# Editing a minibinder against the UPF0262 protein SPOA0072

The binder covers a largely helical surface of SPOA0072, a UPF0262 protein from Ruegeria pomeroyi, where an acid-rich helix lies beside aromatic and aliphatic side chains. All structures and binding effects described here are model predictions, and experiments might show otherwise.

Target sequence: MTMSRISHIELDDSNLPPPTPEIEQERKVAIYDLLEENSFALPARDDRAVPEGPYRVNLSIRDKRLVFDIQTEDEEKAAEFHLSLGPFRQVVKDYFQICESYFNAVKTLPPSQIETIDMARRGIHNEGSRVLQERLDGKAEIDTDTARRLFTLICVLHFGG

Starting binder, 76 residues: PSALQRFLKEFFKEQGRENPEVKEMLEEVLEAKKRGDVIAVLRIAASYGAPFFFAGFYALERLDVEDLQEVLDELQ

Predicted complex (target, then binder):
């Protein structure tokens, strides 16, 4: 059902240098890709009703933390949680490095070696997804594809500045 | 056709109008897609310096043959 999804997301980069045109386009692609299809639910709580989706999300980085500010479609507060960026630091760095290596390899290497590097890239991307799902445990329920797309957004927000 | 596909079609139409080399790249990509050669698509994109690094590394894979034909028809 479409109620448990993100319907709108903004990347708040007010504390970051203005993006280059290339980074701006990457952010648009990542947002469109996420919004095309995603699964995002707030878990039930014992002490209060939790608003149903779809949700509007504002994603920002503050004081080395990733901040999710989540609203209903009516723009009423639904949740807010802060994730430490520390657990993401190495995998985000690894993803940047493998993407750069892959981009260079497609120019010169045989198809079988390109496929090997692409599998490594996908593996690191999946690792970033697992880190995100682990940090969101108890705060939000997302499927693997949604986690991968949100991890890409973290990368383009963190490194795009 | 998704919002992403519509965005990418408009993006490549604009890039092709501004940069003749992008039109040539899209023509090569169209032919590679017609023969099902996914690796060739990636090599062509890398050779022309495709702008998407993190988010849309496979941006041209998201467009099918009909999408690319539409873009190239606009660039005539």
């Amino acid at each position: 059902m479409t109620m448990s999804r993100i319907s709108h997301i903004e990347l708040d980069d007010s504390n970051l240098p203005p993006p280059t045109p290339e980074i701006e386009q990457e952010r648009k692609v990542a947002i469109y890709d996420l919004l095309e299809e995603n699964s995002f639910a707030l878990p039930a709580r014992d002490d209060r009703a939790v608003p149903e989706g779809p949700y509007r999300v504002n994603l920002s980085i503050r004081d080395k933390r990733l901040v999710f500010d989540i609203q209903t479609e009516d723009e009423e507060k639904a949740a807010e949680f802060h994730l430490s960026l520390g657990p993401f630091r190495q995998v985000v760095k690894d993803y940047f490095q493998i993407c750069e290596s892959y981009f260079n390899a497609v120019k010169t290497l045989p198809p079988s070696q390109i496929e090997t590097i692409d599998m490594a890239r996908r593996g690191i991307h999946n690792e970033g997804s697992r880190v995100l799902q682990e940090r969101l445990d108890g705060k939000a329920e997302i499927d693997t594809d949604t986690a991968r797309r949100l991890f890409t957004l973290i990368c383009v927000l963190h490194f795009g500045g | 056709p998704s919002a992403l596909q519509r965005f990418l079609k408009e993006f490549f139409k604009e890039q092709g109008r501004e940069n003749p080399e992008v039109k040539e790249m899209l023509e090569e990509v169209l032919e590679a897609k017609k023969r099902g050669d996914v690796i060739a698509v990636l090599r062509i994109a890398a050779s022309y310096g495709a702008p998407f690094f993190f988010a849309g590394f496979y941006a041209l894979e998201r467009l099918d043959v009909e999408d690319l034909q539409e873009v190239l028809d606009e660039l005539q």

Binder helix 1 lies along target Q25, V29 and Y32, while helix 3 meets V106, P111 and I114. Helix 4 reaches both regions, touching target E26, D33, Y102 and F103. Every edit is to the binder, and each variant is built from, and compared with, the best design so far.

## F11Y, G49N, F52N and A55V

Binder F11 touches target Q25, loop residue G49 grazes F103, and F52 lies against Q25, E26 and V29. A55, in helix 4, contacts target E26, V29 and A30. Predicted binding is slightly improved, and all four edits are kept.

N52 hydrogen-bonds to the target E22 backbone and V55 rests on Q25 and V29, although backbone hydrogen bonds to E26 are lost. A polar loop residue may suit this acidic edge, but its contribution is not isolated.

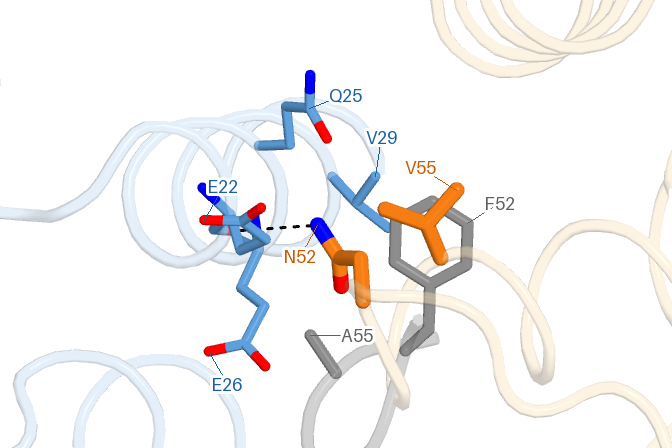
A55V and F52N near target E22, Q25, E26 and V29, with the old binder overlaid on the new pose (old side chains gray, new orange, target blue). Dashes in these pictures mark polar contacts in a single prediction; some don't hold up in repeat predictions, and the text doesn't count them.

## L42Y, P51R and N52V

L42 in helix 3 brushes target Y102 and V106. In the loop, P51 grazes target E22 and N52 bonds to its backbone. The variant is predicted to bind worse and is dropped. It has no reliable placement, so loss of the asparagine's hydrogen bond is only a possible cause.

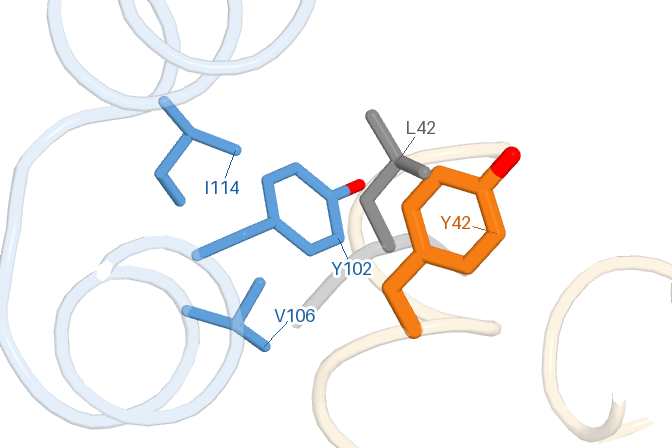
L42Y with target Y102, V106 and I114.

## I39L, F53K and V55I

I39 in helix 3 touches target P111 and I114. In helix 4, F53 meets target C99 and F103, and V55 meets Q25 and V29. Predicted binding is essentially unchanged, and the edits are not kept. K53 forms a salt bridge with target E100, perhaps offset by lost contacts with I114 and the L109 backbone.

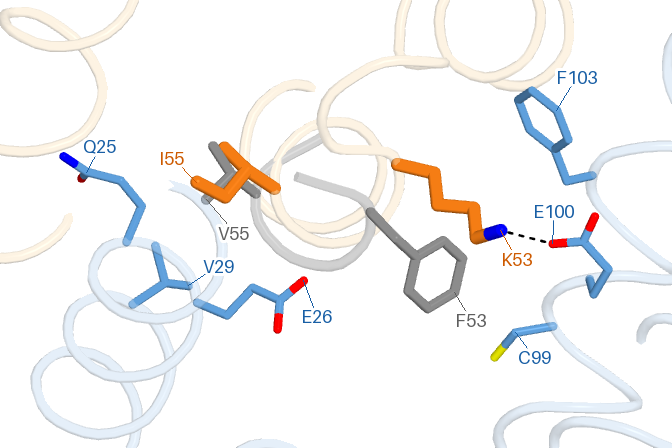
V55I and F53K with target Q25, V29, C99, E100 and F103.

## I39L, L42Q, A50V and F53K

Binder I39 sits on target P111 and I114, L42 skims Y102 and V106, and F53 contacts C99 and F103. Loop residue A50 has no stable partner. This combination comes out behind in the prediction and is set aside. No dependable structure emerges to explain why.

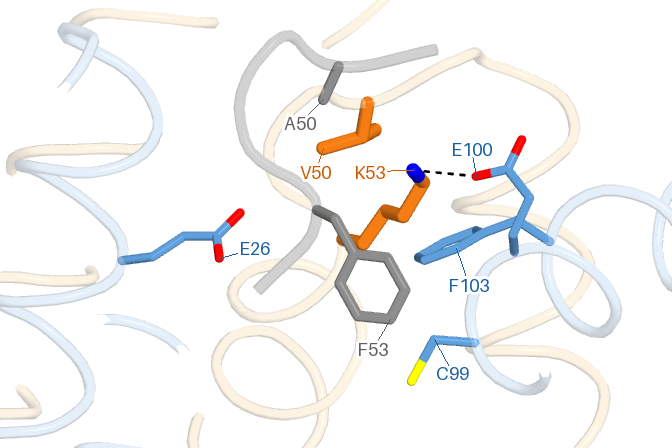
F53K and A50V with target E26, C99, E100 and F103.

## F53D, F57Y and R62T

Along helix 4, F53 touches target C99 and F103, F57 touches R121, and R62 pairs with D33 and E36. The predicted effect is roughly neutral, so the best design so far stands. The binder shifts and loses the arginine's salt bridges. New contacts, including Y57 with target F103 and binder S2 with E36, may compensate.

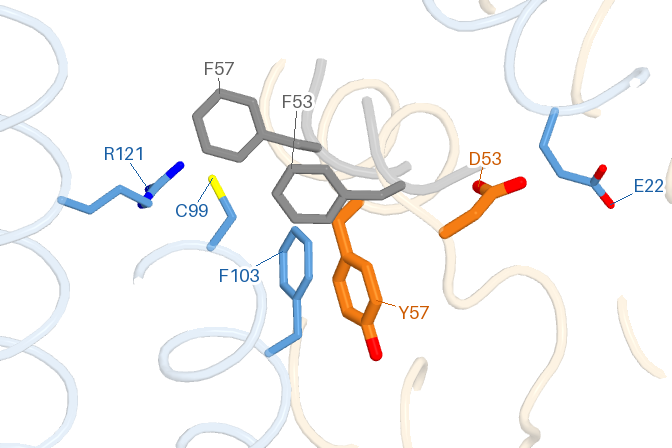
F53D and F57Y with target E22, C99, F103 and R121.

## S2Y, L4R, P51K and F53V

Binder S2 and P51 lightly touch target E36 and E22, respectively. L4 lies against target V29, Y32 and D33, and F53 against C99 and F103. Predicted binding is greatly reduced, and the edits are discarded. The binding arrangement is uncertain, though arginine may be a poor substitute for leucine's nonpolar packing.

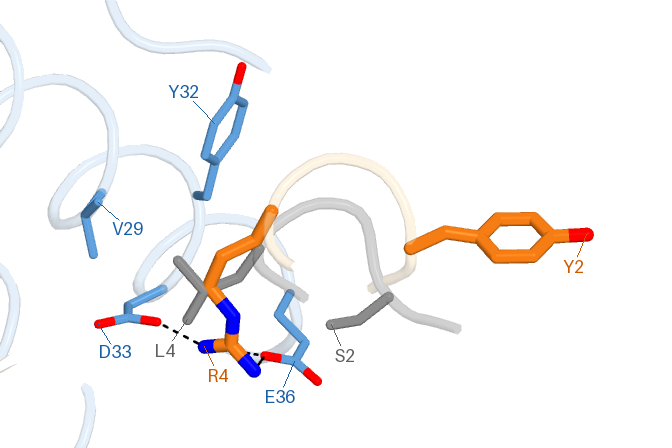
L4R and S2Y with target V29, Y32, D33 and E36.

## Y11L, L42W, F54L and F57D

Binder Y11 meets target Q25, L42 brushes Y102 and V106, and F57 meets R121. F54, in helix 4, sits among target E26, Y95, F96, T152 and V156. The variant comes out about level in the prediction and is not adopted.

W42 spreads across target Y102, V106, I114 and D118, while L54 gains backbone hydrogen bonds but no longer reaches T152 or V156. These gains and losses may cancel.

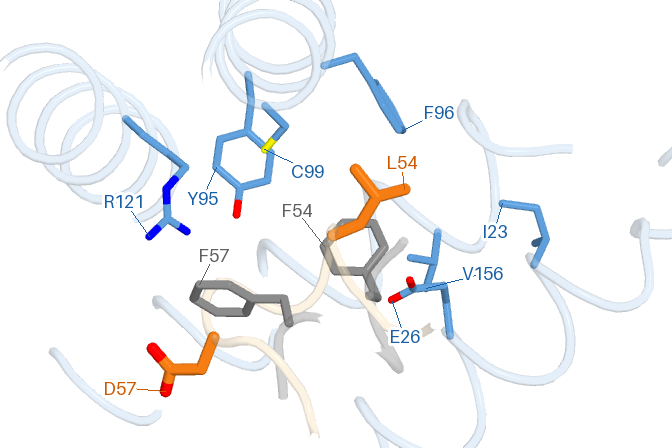
F54L and F57D with target E26, Y95, F96, C99, R121 and V156.

## F7W, Y11R and R43Y

In helix 1, F7 covers target K28, V29 and Y32, and Y11 touches Q25. R43, in helix 3, bonds to the target L109 backbone and touches I114. The predicted effect is strongly negative, and nothing is kept. No trustworthy complex results; tryptophan may crowd the site, or tyrosine may fail to replace arginine's hydrogen bond.

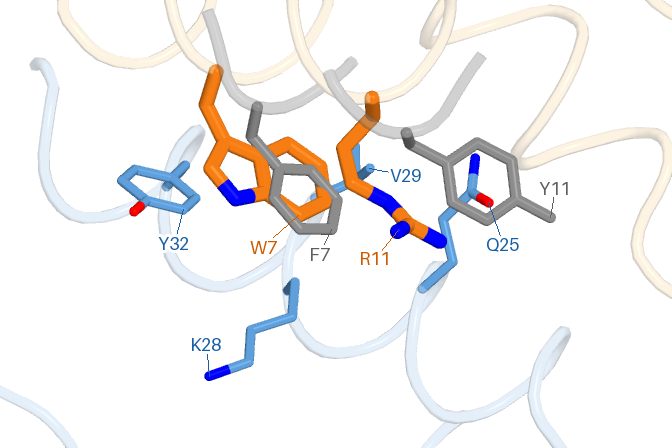
F7W and Y11R with target Q25, K28, V29 and Y32.

## Y11F, I39L, P51I and E61G

Binder Y11 contacts target Q25, I39 contacts P111 and I114, and P51 grazes E22. E61 has no lasting target contact. This variant is predicted to bind far worse and is dropped. Its placement is unresolved, but glycine could destabilize helix 4 even from outside the interface.

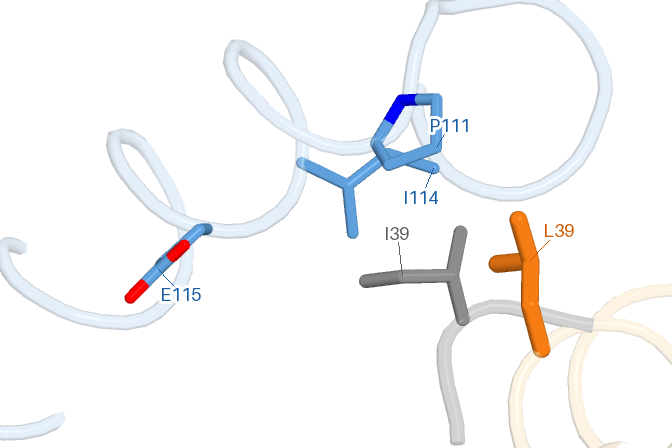
I39L with target P111, I114 and E115.

## I39L, A50V and F57M

Binder I39 rests on target P111 and I114, F57 rests on R121, and A50 has no regular partner. Predicted binding is greatly improved, making this the best design so far.

L39 retains only target P111, V50 remains without a partner, and M57 lies against Y102. Flexible methionine may fit this aromatic surface better than a rigid ring. However, the contacts do not explain so large a gain, and no edit can be credited alone.

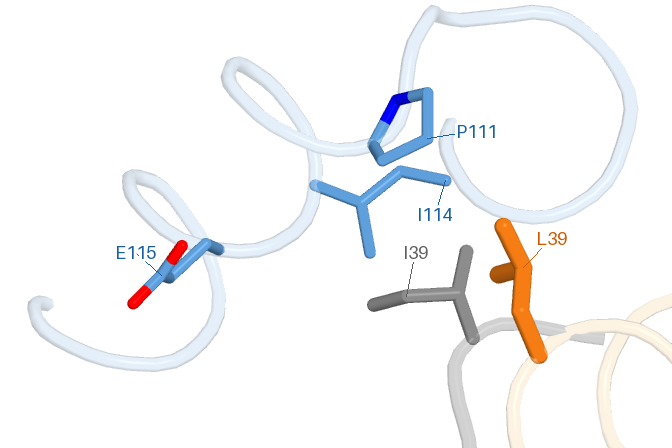
I39L with target P111, I114 and E115.

## G16A, L42Q and F53K

G16 in helix 1 makes no consistent target contact, while L42 skims target Y102 and V106 and F53 touches C99. The variant falls far behind in the prediction and is discarded.

Q42 hydrogen-bonds to target Y102, but K53 lies near the positive K107, and binder R43 loses its bond to the V106 backbone. Repulsion may contribute in this particular arrangement.

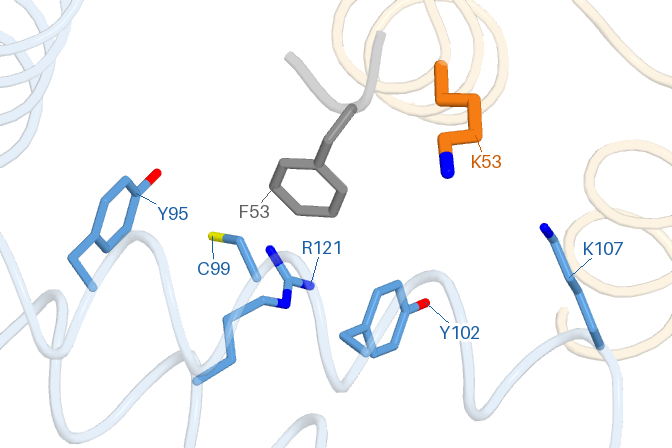
F53K with target Y95, C99, Y102, K107 and R121.

## L42Q, I44T, S47Q and F53K

Binder L42 again starts beside target Y102 and V106, and F53 on C99. I44 and S47, in helix 3, lack stable target contacts. Predicted binding is sharply reduced, and the edits are not retained.

Q42 bonds to target Y102 and K53 pairs with E100, so lysine repulsion cannot be a general explanation. Lost packing on target V29 and V156 may matter, or threonine may weaken helix 3.

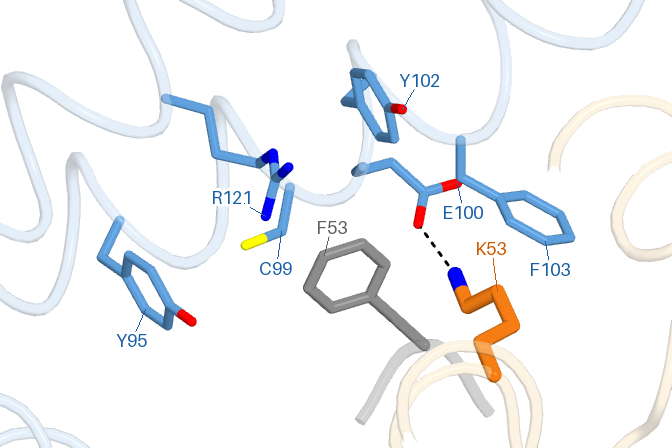
F53K with target C99, E100, Y102 and F103.

## A3P, K33A, L42Q and F53K

A3, at the start of helix 1, touches target Y32, while binder K33 in helix 2 has no steady partner on the target. L42 brushes target Y102 and V106, and F53 meets C99. The predicted effect is positive, and all four edits are carried forward.

P3 stays on target Y32, Q42 bonds to Y102, and K53 pairs with E100 while lying against F103. The preceding variant makes the same polar contacts, so the difference probably lies in the accompanying edits. Proline suits a helix start and alanine favors helices, which may steady the binder.

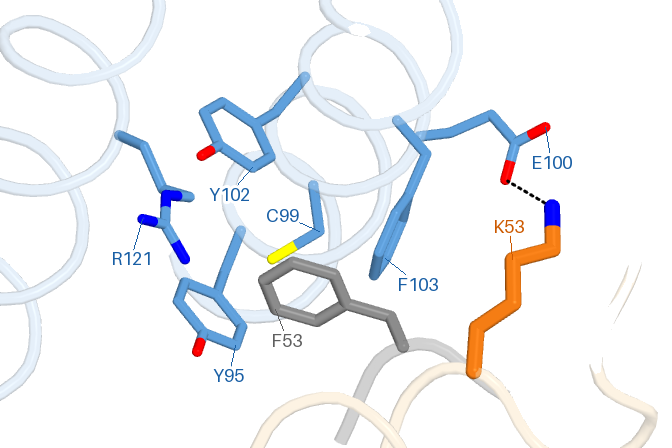
F53K with target C99, E100, Y102 and F103.

## Y11R, N52V, K53F and Y58R

Binder Y11 touches target Q25, N52 bonds to E22 and Q25, and K53 pairs with E100. Y58, in helix 4, covers target V29 and bonds to D33. The variant is predicted to bind much worse and is set aside.

R11 bonds to target Q25 and R58 pairs with D33, but R58 also approaches the positive R149. That repulsion, together with the polar contacts lost at binder positions 42, 52 and 53, may outweigh the gains.

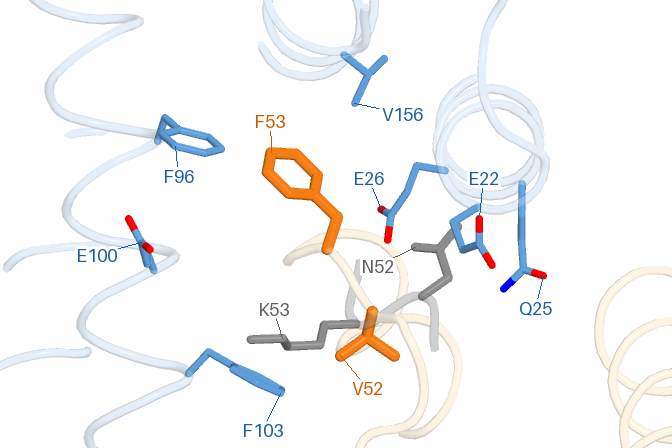
K53F and N52V with target E22, Q25, E26, F96, E100 and F103.

## P3E, K53F and Y58H

Binder P3 rests on target Y32, K53 engages E100 and F103, and Y58 meets V29 and D33. A large reduction in predicted binding follows, leaving the best design so far in place.

The binder shifts, with H58 bonding to target D118 and F53 touching C99, F103 and R121. Losing the E100 salt bridge and the tyrosine's contacts plausibly contributes, though their effects cannot be separated.

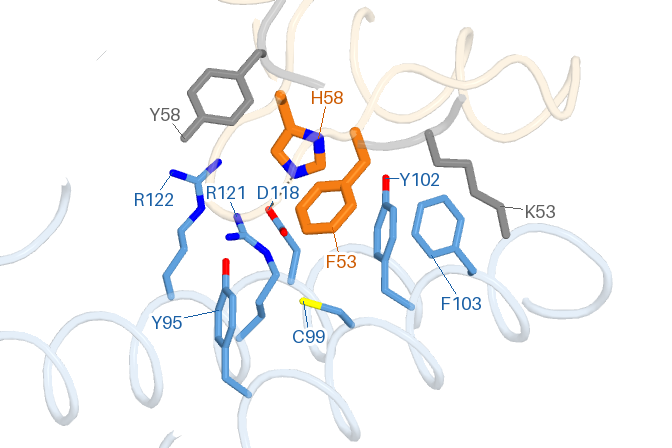
K53F and Y58H with target C99, Y102, F103, D118 and R121, the old binder overlaid on the new pose.

## Q15E, S47Q and P51V

Neither Q15 in helix 1 nor S47 in helix 3 consistently touches the target, and P51 only grazes target E22. The variant comes out ahead in the prediction, and its edits are kept.

Of the new residues, only Q47 makes steady contact, lying against target K107 and bonding to its backbone. Its longer reach may help, although the same edit made no such contact in the earlier variant containing I44T.

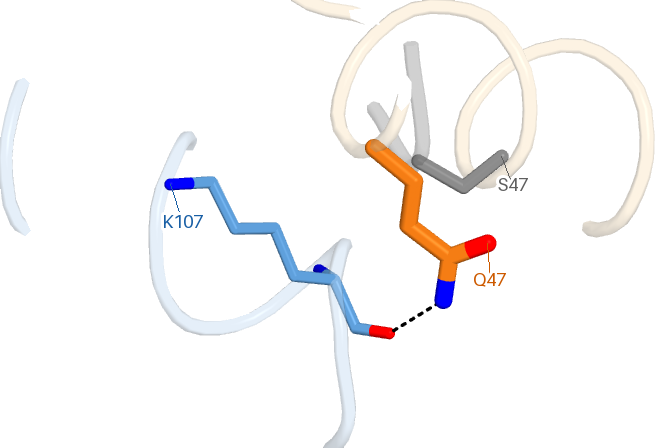
S47Q with target K107.

## S2T, L4F, F54R and E61L

Binder S2 bonds to target E36, L4 touches Y32, D33 and E36, and F54 sits among E26, V29, T152 and V156. E61 has no stable target partner. The predicted effect is strongly negative, and the edits are dropped.

R54 forms salt bridges with target E22 and E26 but leaves V29, T152 and V156. The new charge pairs may not repay the lost packing and the cost of taking arginine out of water.

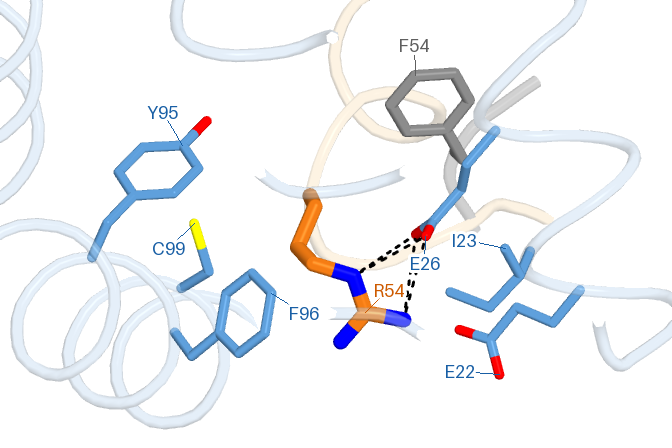
F54R with target E22, E26, Y95, F96 and C99, the old binder overlaid on the new pose.

## Y11F, N52P, L63F and Q69E

Binder Y11 touches target Q25 and N52 bonds to E26. Loop residue L63 and Q69 in helix 5 make no lasting target contact. Predicted binding is greatly reduced, and the variant is discarded. With no reliable complex the cause is uncertain, but proline removes the side-chain amide and may distort the loop before helix 4.

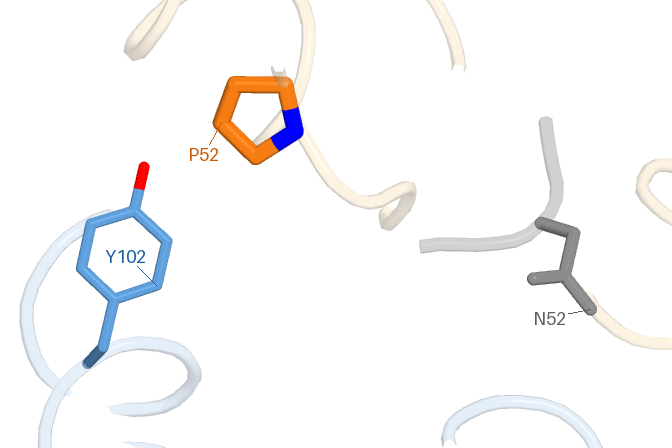
N52P with target Y102.

## The final design and what the target favors

The best design overall is the variant that adds Q15E, S47Q and P51V. It also carries A3P, F11Y, K33A, I39L, L42Q, G49N, A50V, F52N, F53K, A55V and F57M. It is predicted to bind far better than the start, with a confidently modelled interface.

Final sequence: PSPLQRFLKEYFKEEGRENPEVKEMLEEVLEAAKRGDVLAVQRIAAQYNVVNKFVGMYALERLDVEDLQEVLDELQ

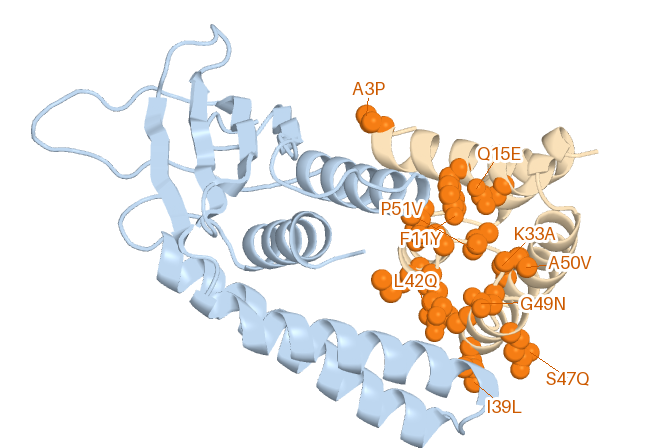
The final complex, with the target pale blue, the binder pale orange and side chains that differ from the start as orange spheres.

The predictions favor nonpolar packing bordered by polar contacts. Binder L4, F7 and Y58 cover the target helix around V29, Y32 and D33, with Y11 and V55 against Q25. F54 reaches target T152 and V156, and L39 meets P111. The largest predicted gain comes with L39, V50 and M57 together, although the last two lack steady contacts in the final complex.

Around this packing, the favored design places amides at binder positions 42, 47 and 52, bonding to target Y102, the K107 backbone and E26, respectively. Binder R43 bonds to the target backbone at V106 and L109, while K53 and R62 pair with E100 and D33. These preferences depend on context: Q42 and K53 appear in both better and worse variants, and R62 is replaced in a neutral one.

The predictions disfavor combinations that put arginine at packing positions 4, 11, 54 or 58, replace N52 with valine or proline, alter F7 and R43 together, or introduce glycine into helix 4. Because the edits come in groups, each warning is tentative, and a new salt bridge alone is no assurance of better predicted binding.